The target is Oweho_2768, a UPF0102 protein from Bacteroidota.

Target sequence: MADHNELGARGEDEAVNFLIKKGYRIKERNWRFVKAEIDIIAENDEWIVMVEVKTRSNDAFGSPEEFVSKAKQKHLIRAANRYLELFPTNKDTRFDIISIVIEPKFLLEHIPEAFYP

Starting nanobody, numbered sequentially along the chain: QVQLQESGGGLVQPGGSLRLSCAASGFTLKVYGMSWVRQAPGEGREWVSYIRGDDGKTYYADSVKGRFTIARDNVKNTLYLLMDSLKSDDTAVYYCARREILGETPNGVIYEVVWGQGTQVTVSS

Folding the sequences together gives this model.
Amino acid sequence: MADHNELGARGEDEAVNFLIKKGYRIKERNWRFVKAEIDIIAENDEWIVMVEVKTRSNDAFGSPEEFVSKAKQKHLIRAANRYLELFPTNKDTRFDIISIVIEPKFLLEHIPEAFYP
Amino acid sequence: QVQLQESGGGLVQPGGSLRLSCAASGFTLKVYGMSWVRQAPGEGREWVSYIRGDDGKTYYADSVKGRFTIARDNVKNTLYLLMDSLKSDDTAVYYCARREILGETPNGVIYEVVWGQGTQVTVSS
């Protein structure tokens, strides 16, 4: 039985691979500010994208487990603002969720614009 | 071309009812899970309800349980959200959503969520 850290790390690696194949450049992984962590910060010509990676045990689409609580959204927005202070850009910012099931069959679900600041 | 178009929003008094529709084109509704998601002014998107493609099992957020009903009409290829006992807290833009397949491998599937344009629901006395 894989532990939660191992499954989470595998999920993040798959999310990174997906983003690269979709044409994004990875700027940061596990970016931290205070008590918030942004799993992946990615960029293309139009967007800088703050990505939350969620690893799930089942493939139910639209379930509550796919979304980020309002409290966590506030923490992620705060962390994103700090990143943008340090690395200014003219690009628009987007917050996405990548939801992944690893077993028994791989499923990746990209939820663009999952919330707004 | 996959398209989702919501309609049926409007202004309603507290305690009132509305039925939202989501017309689907470019795909057959019954084979896909479908969701309703809402976004209140100044807030993030909040999941509301889900209907599973295969067996039609339904799920609801706690905030709407007992008041809202998700349903689909496979003949009309239309998803519905029946909203009863509306409260001011239900004021939001409501979106329907579906998974779109981006890629398949022998070992798995990659999806992206496709959003509709949204329909405004305003609950005001």

Every structure and binding effect here is computed, not measured.

## Trial 1: Y111I

Tyr111, in the binder's CDR3 loop, rests against target Leu107 and Glu109 and forms backbone hydrogen bonds with target Leu108 and His110. Is Y111I predicted to make a stronger partner than its parent, the best design so far?

Result: No, a weaker one, so the starting design remains the parent. The variant has no reliable bound structure. In this background, the smaller, branched side chain may support the loop less well.

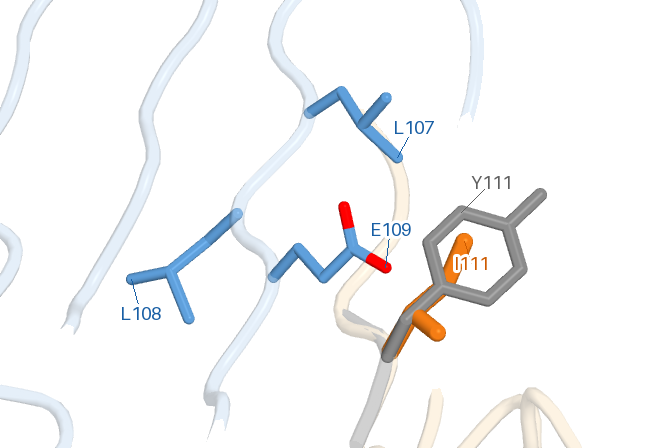
Y111I near target Leu107, Leu108 and Glu109, with the old side chain gray, the new one orange and target residues blue. Throughout, dashed lines are the polar contacts of just the one model drawn; the text counts only contacts that most of the models share.

## Trial 2: G53W/V113I

The binder's Gly53, in CDR2, has no consistent target contact. Its Val113, in CDR3, sits against target Glu109 and Ile111 and pairs with the backbone of target His110. What is the predicted effect of G53W/V113I?

Result: A reduction in binding, with no clear docking position. Both mutations add bulk, so crowding is plausible, but either could be responsible.

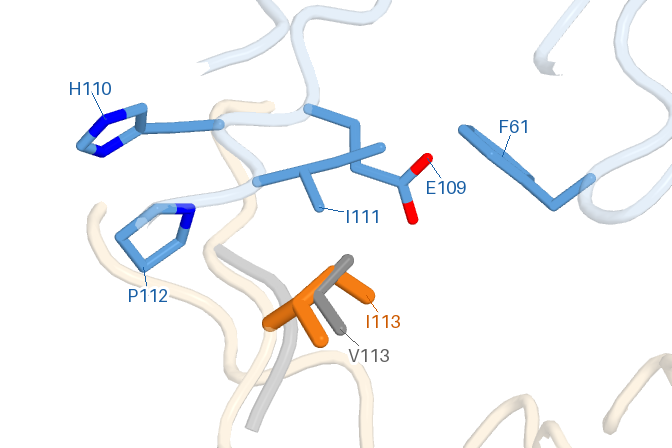
V113I among target Phe61, Glu109, His110 and Ile111.

## Trial 3: R52N

Arg52, in the binder's CDR2, has no lasting contact with the target. True or false: R52N is expected to cost some binding.

Result: False; predicted binding is about the same, and the parent stays. Asn52 doesn't engage the target either. Elsewhere, binder Arg99 loses its packing against target Glu109, apparently at little cost.

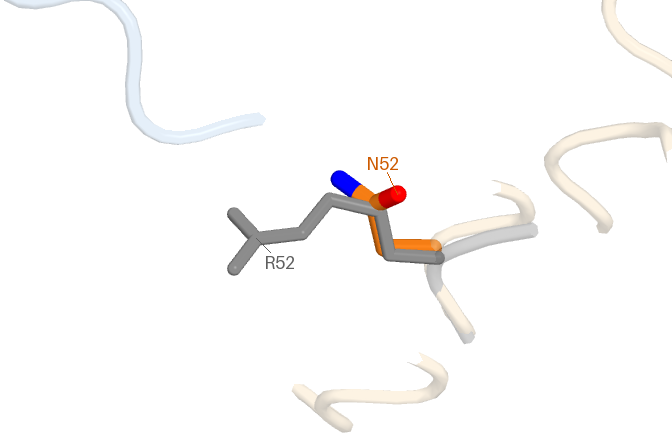
R52N, with the old binder laid onto the new pose and no target residue close enough to draw.

## Trial 4: N107G/V113L

In CDR3, Asn107 pairs backbone to backbone with target Phe106, as Val113 does with target His110. Does N107G/V113L give the target a stronger predicted partner?

Result: No, a much weaker one, which cannot be placed with confidence. Glycine may loosen one end of this paired stretch, or leucine may fit poorly at the other.

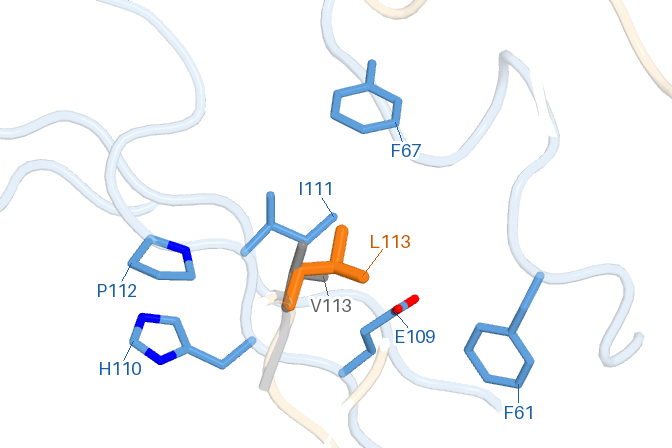
V113L with target Phe61, Phe67, Glu109 and Ile111.

## Trial 5: R99N/V113F

The binder's Arg99, in CDR3, lies against target Phe61 and forms a salt bridge with target Glu109, which binder Val113 also touches. What does R99N/V113F do to modelled binding?

Result: A large reduction, and no dependable complex emerges. Asparagine cannot supply the bridge's positive charge, and phenylalanine is much bigger than valine. Either could hurt.

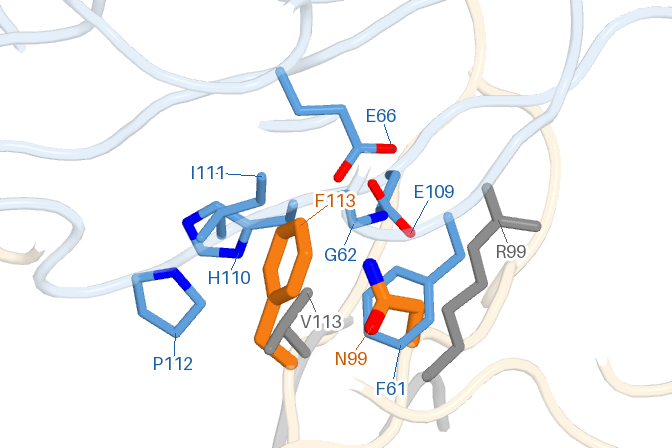
R99N/V113F laid onto the parent's pose, near target Phe61, Glu109 and Ile111.

## Trial 6: R99G/G108F

While binder Arg99 engages target Phe61 and Glu109, Gly108 in the same loop only grazes target Lys105 and Phe106. True or false: R99G/G108F is predicted to lose binding.

Result: True, and by a lot. The bound arrangement is uncertain. Removing arginine's packing and charge is a likely cause, though the new phenylalanine's effect cannot be separated out.

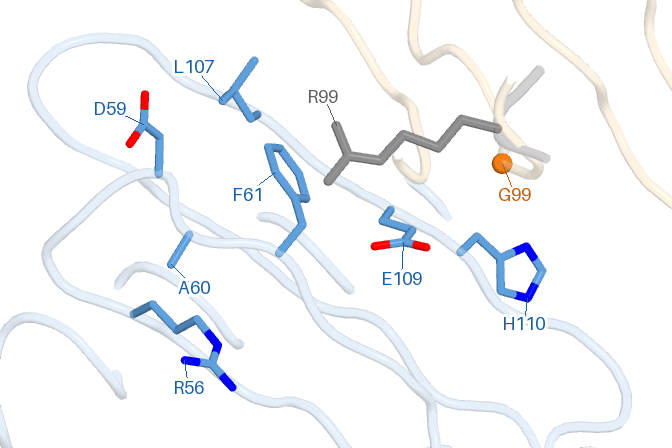
R99G with target Arg56, Phe61, Leu107 and Glu109.

## Trial 7: V113F

Binder Val113, tucked against target Glu109 and Ile111, now changes alone. Is V113F expected to make a stronger partner than the parent?

Result: No, a far weaker one, with no convincing placement. This mutation is enough to do serious damage without the R99N of trial 5. Every variant with a larger residue here has lost, suggesting that the site has little room beyond valine.

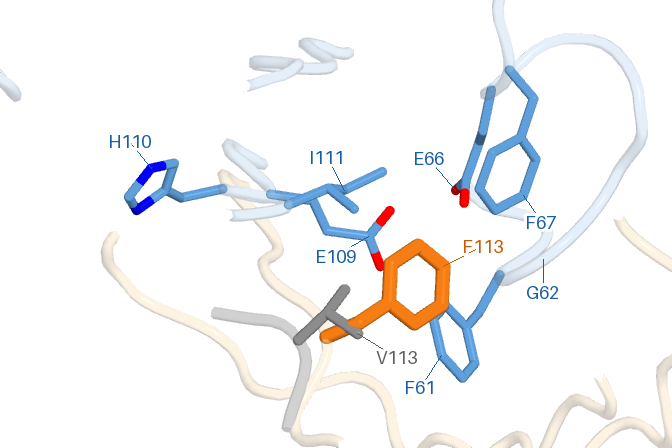
V113F laid onto the parent's pose, among target Phe61, Phe67, Glu109 and Ile111.

## Trial 8: Y32E/V109K

The binder's Tyr32, in CDR1, has no regular target contact. Its Val109, in CDR3, makes backbone hydrogen bonds with target Phe106 and Leu108. What is the computed outcome of Y32E/V109K?

Result: An improvement, and this variant becomes the parent. Lys109 keeps the backbone bonds, Glu32 makes no steady contact, and the binder's framework residue Trp47 gains packing against target Ser63. These contacts don't clearly explain the gain, and neither mutation can be credited alone.

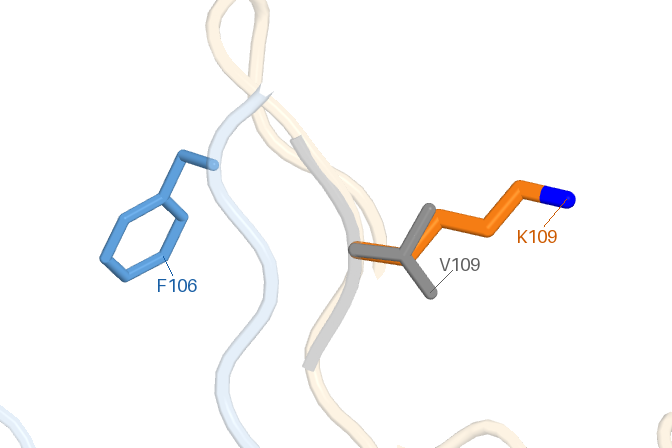
V109K beside target Phe106.

## Trial 9: K109V/Y111I

Binder Lys109 and Tyr111 both pair with the target's backbone, and the tyrosine also leans on target Leu107 and Glu109. True or false: K109V/Y111I lowers predicted binding.

Result: True, sharply, and no trustworthy complex forms. This variant is the one from trial 1 plus Glu32. Giving up lysine may be costly, or isoleucine may be unsuitable in a loop with Gly108 and Val109.

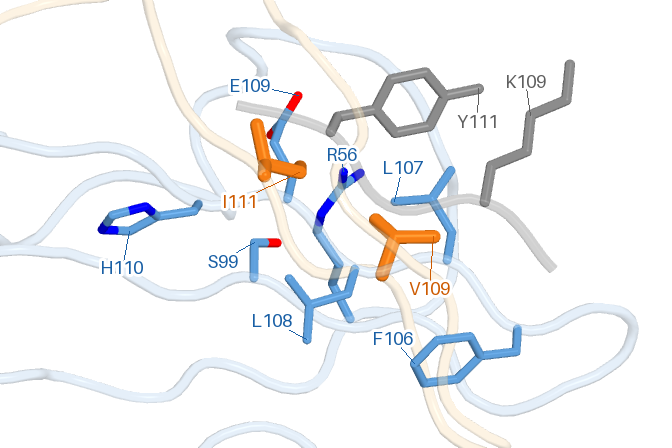
K109V/Y111I laid onto the parent's pose, along target Phe106 through His110.

## Trial 10: E112S

Glu112, in the binder's CDR3, forms a salt bridge with target Lys22, hydrogen-bonds to target His110 and touches target Pro112. Does E112S make a stronger partner in the prediction?

Result: No, a weaker one, whose position on the target is unresolved. Serine is short and neutral, so it probably cannot replace glutamate's link to the lysine on the target's helix.

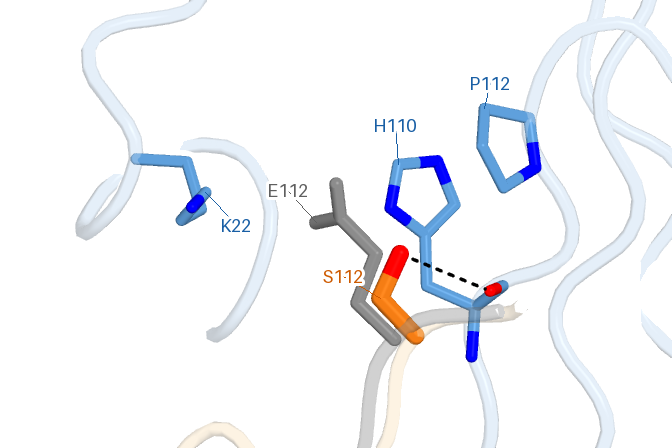
E112S with target Lys22, His110 and Pro112.

## Trial 11: R99F/I110Y

Binder Arg99 meets target Phe61 and Glu109, while Ile110, also in CDR3, covers a hydrophobic patch formed by target Phe18 and Leu108. How does predicted binding respond to R99F/I110Y?

Result: It falls steeply, leaving no reliable contacts to inspect. Phenylalanine offers packing but no salt bridge, and tyrosine may be too large or polar for the patch. The trial cannot tell these explanations apart.

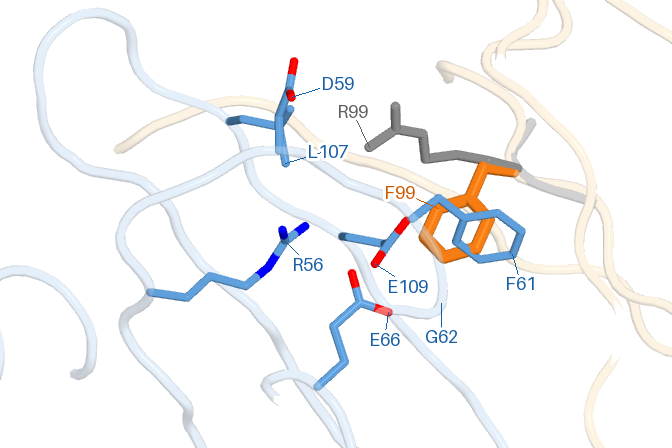
R99F laid onto the parent's pose, near target Phe61, Leu107 and Glu109.

## Trial 12: L102I

Leu102, in the binder's CDR3, touches the ring of target Phe18. True or false: L102I is expected to weaken binding.

Result: False; modelled binding holds about level, and the parent is kept. Ile102 touches the same ring, so this contact seems to accept either hydrophobic shape.

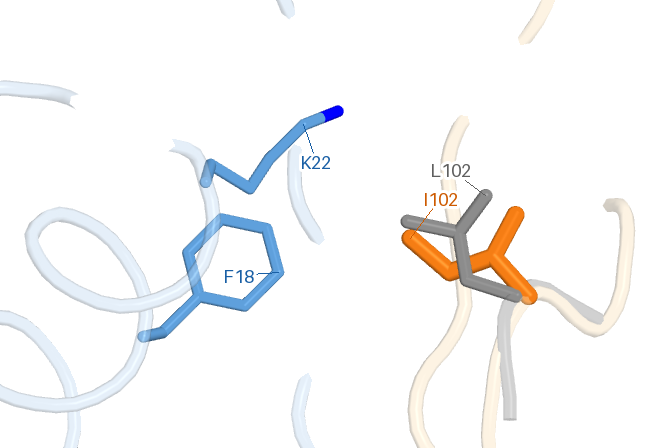
L102I beside target Phe18 and Lys22.

## Trial 13: G108M

With no side chain, binder Gly108 only brushes target Lys105 and Phe106. Is G108M predicted to give the target a stronger partner?

Result: Yes, and it becomes the new parent. Met108 settles against target Phe106, although binder Tyr111 loses its packing with target Leu107. The gain probably comes from laying a flexible, nonpolar side chain over an aromatic surface that glycine left largely uncovered.

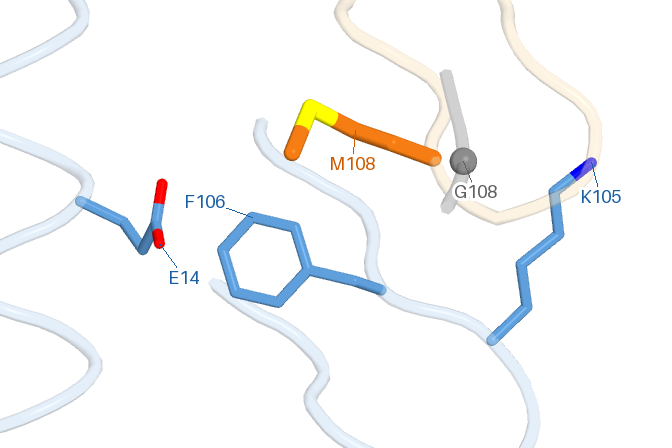
G108M with target Glu14, Lys105 and Phe106.

## Trial 14: K109Y

In this parent, Lys109 lies against target Leu107 as well as pairing with the backbone of target Phe106 and Leu108. What is the predicted binding outcome of K109Y?

Result: A large reduction, with no well-defined complex. Tyrosine could in principle make the same backbone bonds, which points to its side chain. A rigid ring may not fit where slender lysine does.

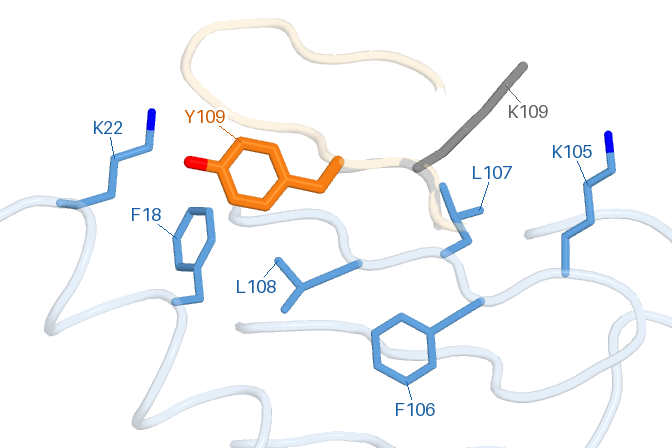
K109Y near target Lys105, Phe106, Leu107 and Leu108.

## Trial 15: L102P/M108L

Binder Leu102 and Met108 each contact an aromatic target residue, Phe18 and Phe106 respectively. True or false: L102P/M108L gives up some computed binding.

Result: True, a great deal, and the variant has no secure placement. Proline restricts the backbone and could distort CDR3, while branched leucine may follow the target's ring less well than methionine. Their separate effects are unknown.

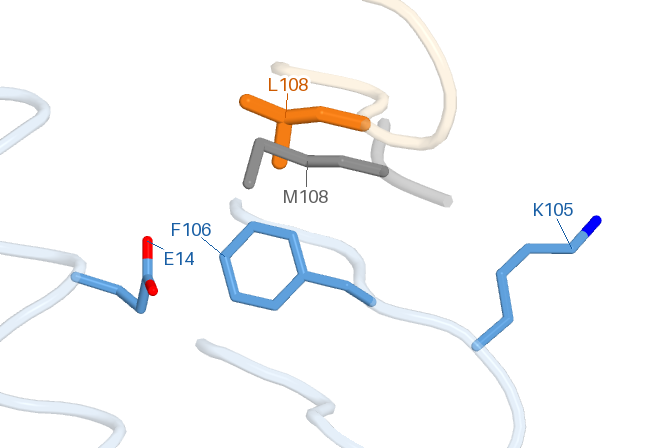
M108L with target Glu14, Lys105 and Phe106.

## Trial 16: Y111I

In the parent carrying Glu32, Met108 and Lys109, Tyr111 touches target Glu109 and pairs with the backbone of target Leu108 and His110. Does Y111I make a stronger predicted partner here?

Result: Yes, and it takes over as parent. The binder's new Ile111 keeps those contacts and restores packing against target Leu107. Binder Glu112 shifts its packing from target Pro112 to His110, while binder Leu102 and Trp115 lose their contacts with target Phe18 and Phe67, respectively.

The same mutation lost in trial 1 and was part of a losing pair in trial 9. In both of those parents, tyrosine already reached target Leu107. Isoleucine may help only once neighboring mutations have changed how the loop sits.

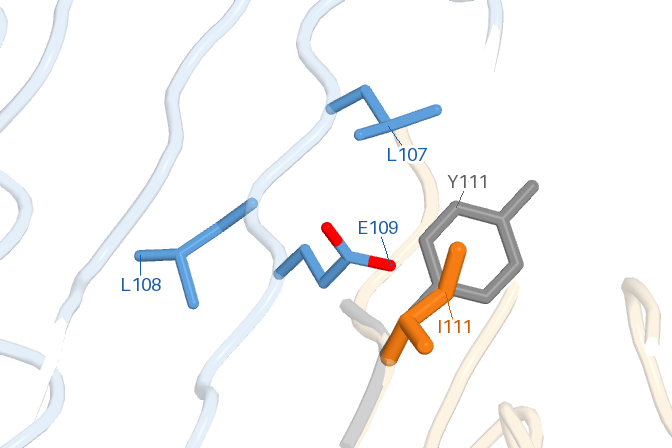
Y111I beside target Leu107, Leu108 and Glu109.

## Trial 17: Y50F/R99Q

The binder's Tyr50, in CDR2, rests on target Phe61 and Gly62. Its Arg99 shares that phenylalanine and bridges to target Glu109. What happens to modelled binding with Y50F/R99Q?

Result: A large drop, with no dependable bound structure. Y50F removes only a hydroxyl, while R99Q removes a charge and shortens the side chain. The second is the likelier cause, though neither is tested alone.

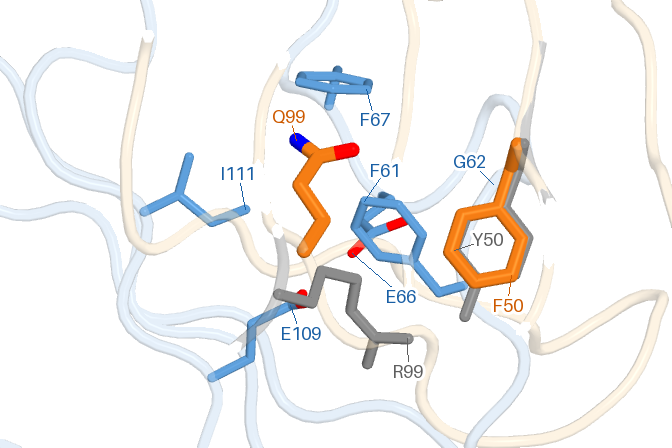
Y50F/R99Q laid onto the parent's pose, near target Phe61, Gly62 and Glu109.

## Trial 18: R99S/E112R

Binder Arg99 and Glu112 form salt bridges with target Glu109 and Lys22, respectively. True or false: R99S/E112R is predicted to cost binding.

Result: True, heavily, so the parent stands. The variant cannot be docked with confidence. Serine lacks the charge for one bridge, and arginine at the other would probably repel the target's lysine.

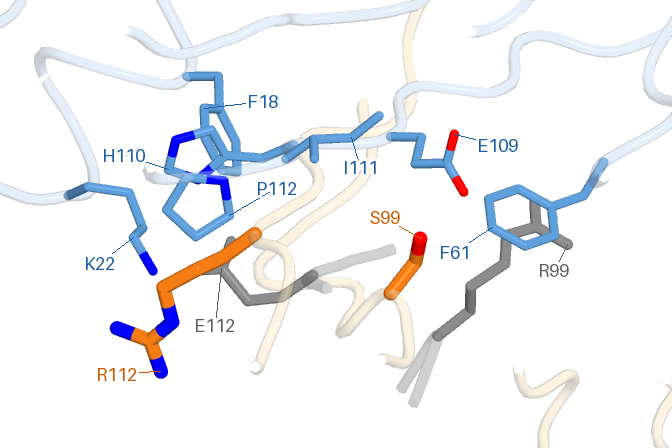
R99S/E112R laid onto the parent's pose, with target Lys22, Phe61, Glu109 and His110.

## What this target wants

The best design comes from trial 16 and carries Y32E/G108M/V109K/Y111I. Its predicted binding is far better than the starting design's, with moderate confidence in the modelled interface.

Final sequence: QVQLQESGGGLVQPGGSLRLSCAASGFTLKVEGMSWVRQAPGEGREWVSYIRGDDGKTYYADSVKGRFTIARDNVKNTLYLLMDSLKSDDTAVYYCARREILGETPNMKIIEVVWGQGTQVTVSS

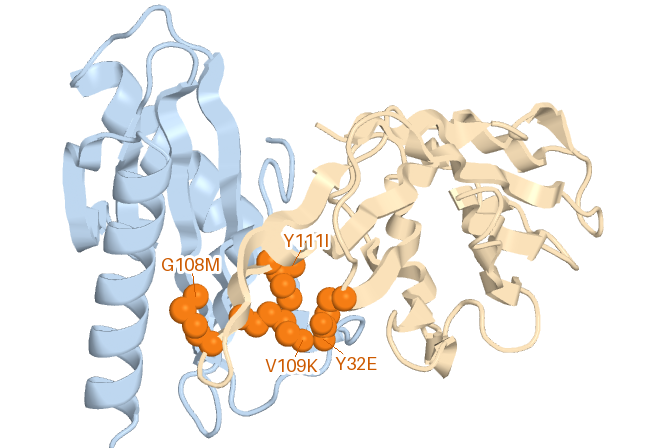
The whole final complex, with the target pale blue, the binder pale orange and side chains that differ from the start as orange spheres.

The predictions favor a CDR3 that runs alongside the target strand from Phe106 to His110, paired through the backbone at binder positions 107, 109, 111 and 113. Along that stretch, they favor nonpolar side chains of the appropriate size: Met108 on target Phe106, Ile110 on target Phe18, Phe106 and Leu108, and compact Val113 against target Glu109 and Ile111. At binder position 109, lysine fares much better than tyrosine. At 111, isoleucine beats tyrosine only in the background with Glu32, Met108 and Lys109.

The favored designs also keep complementary charges, with binder Arg99 facing target Glu109 and binder Glu112 facing target Lys22. Around this core, the binder's Trp47 and Tyr50 cover the target's Phe61 to Phe67 segment, and its Trp115 meets target Ile111, though no trial isolates these aromatic residues.

The predictions argue against enlarging binder Val113, putting tyrosine at 109 or shortening Glu112 to serine. Every variant lacking Arg99 also fares far worse, although each carries a second mutation, so the safer choice is to keep both salt bridges.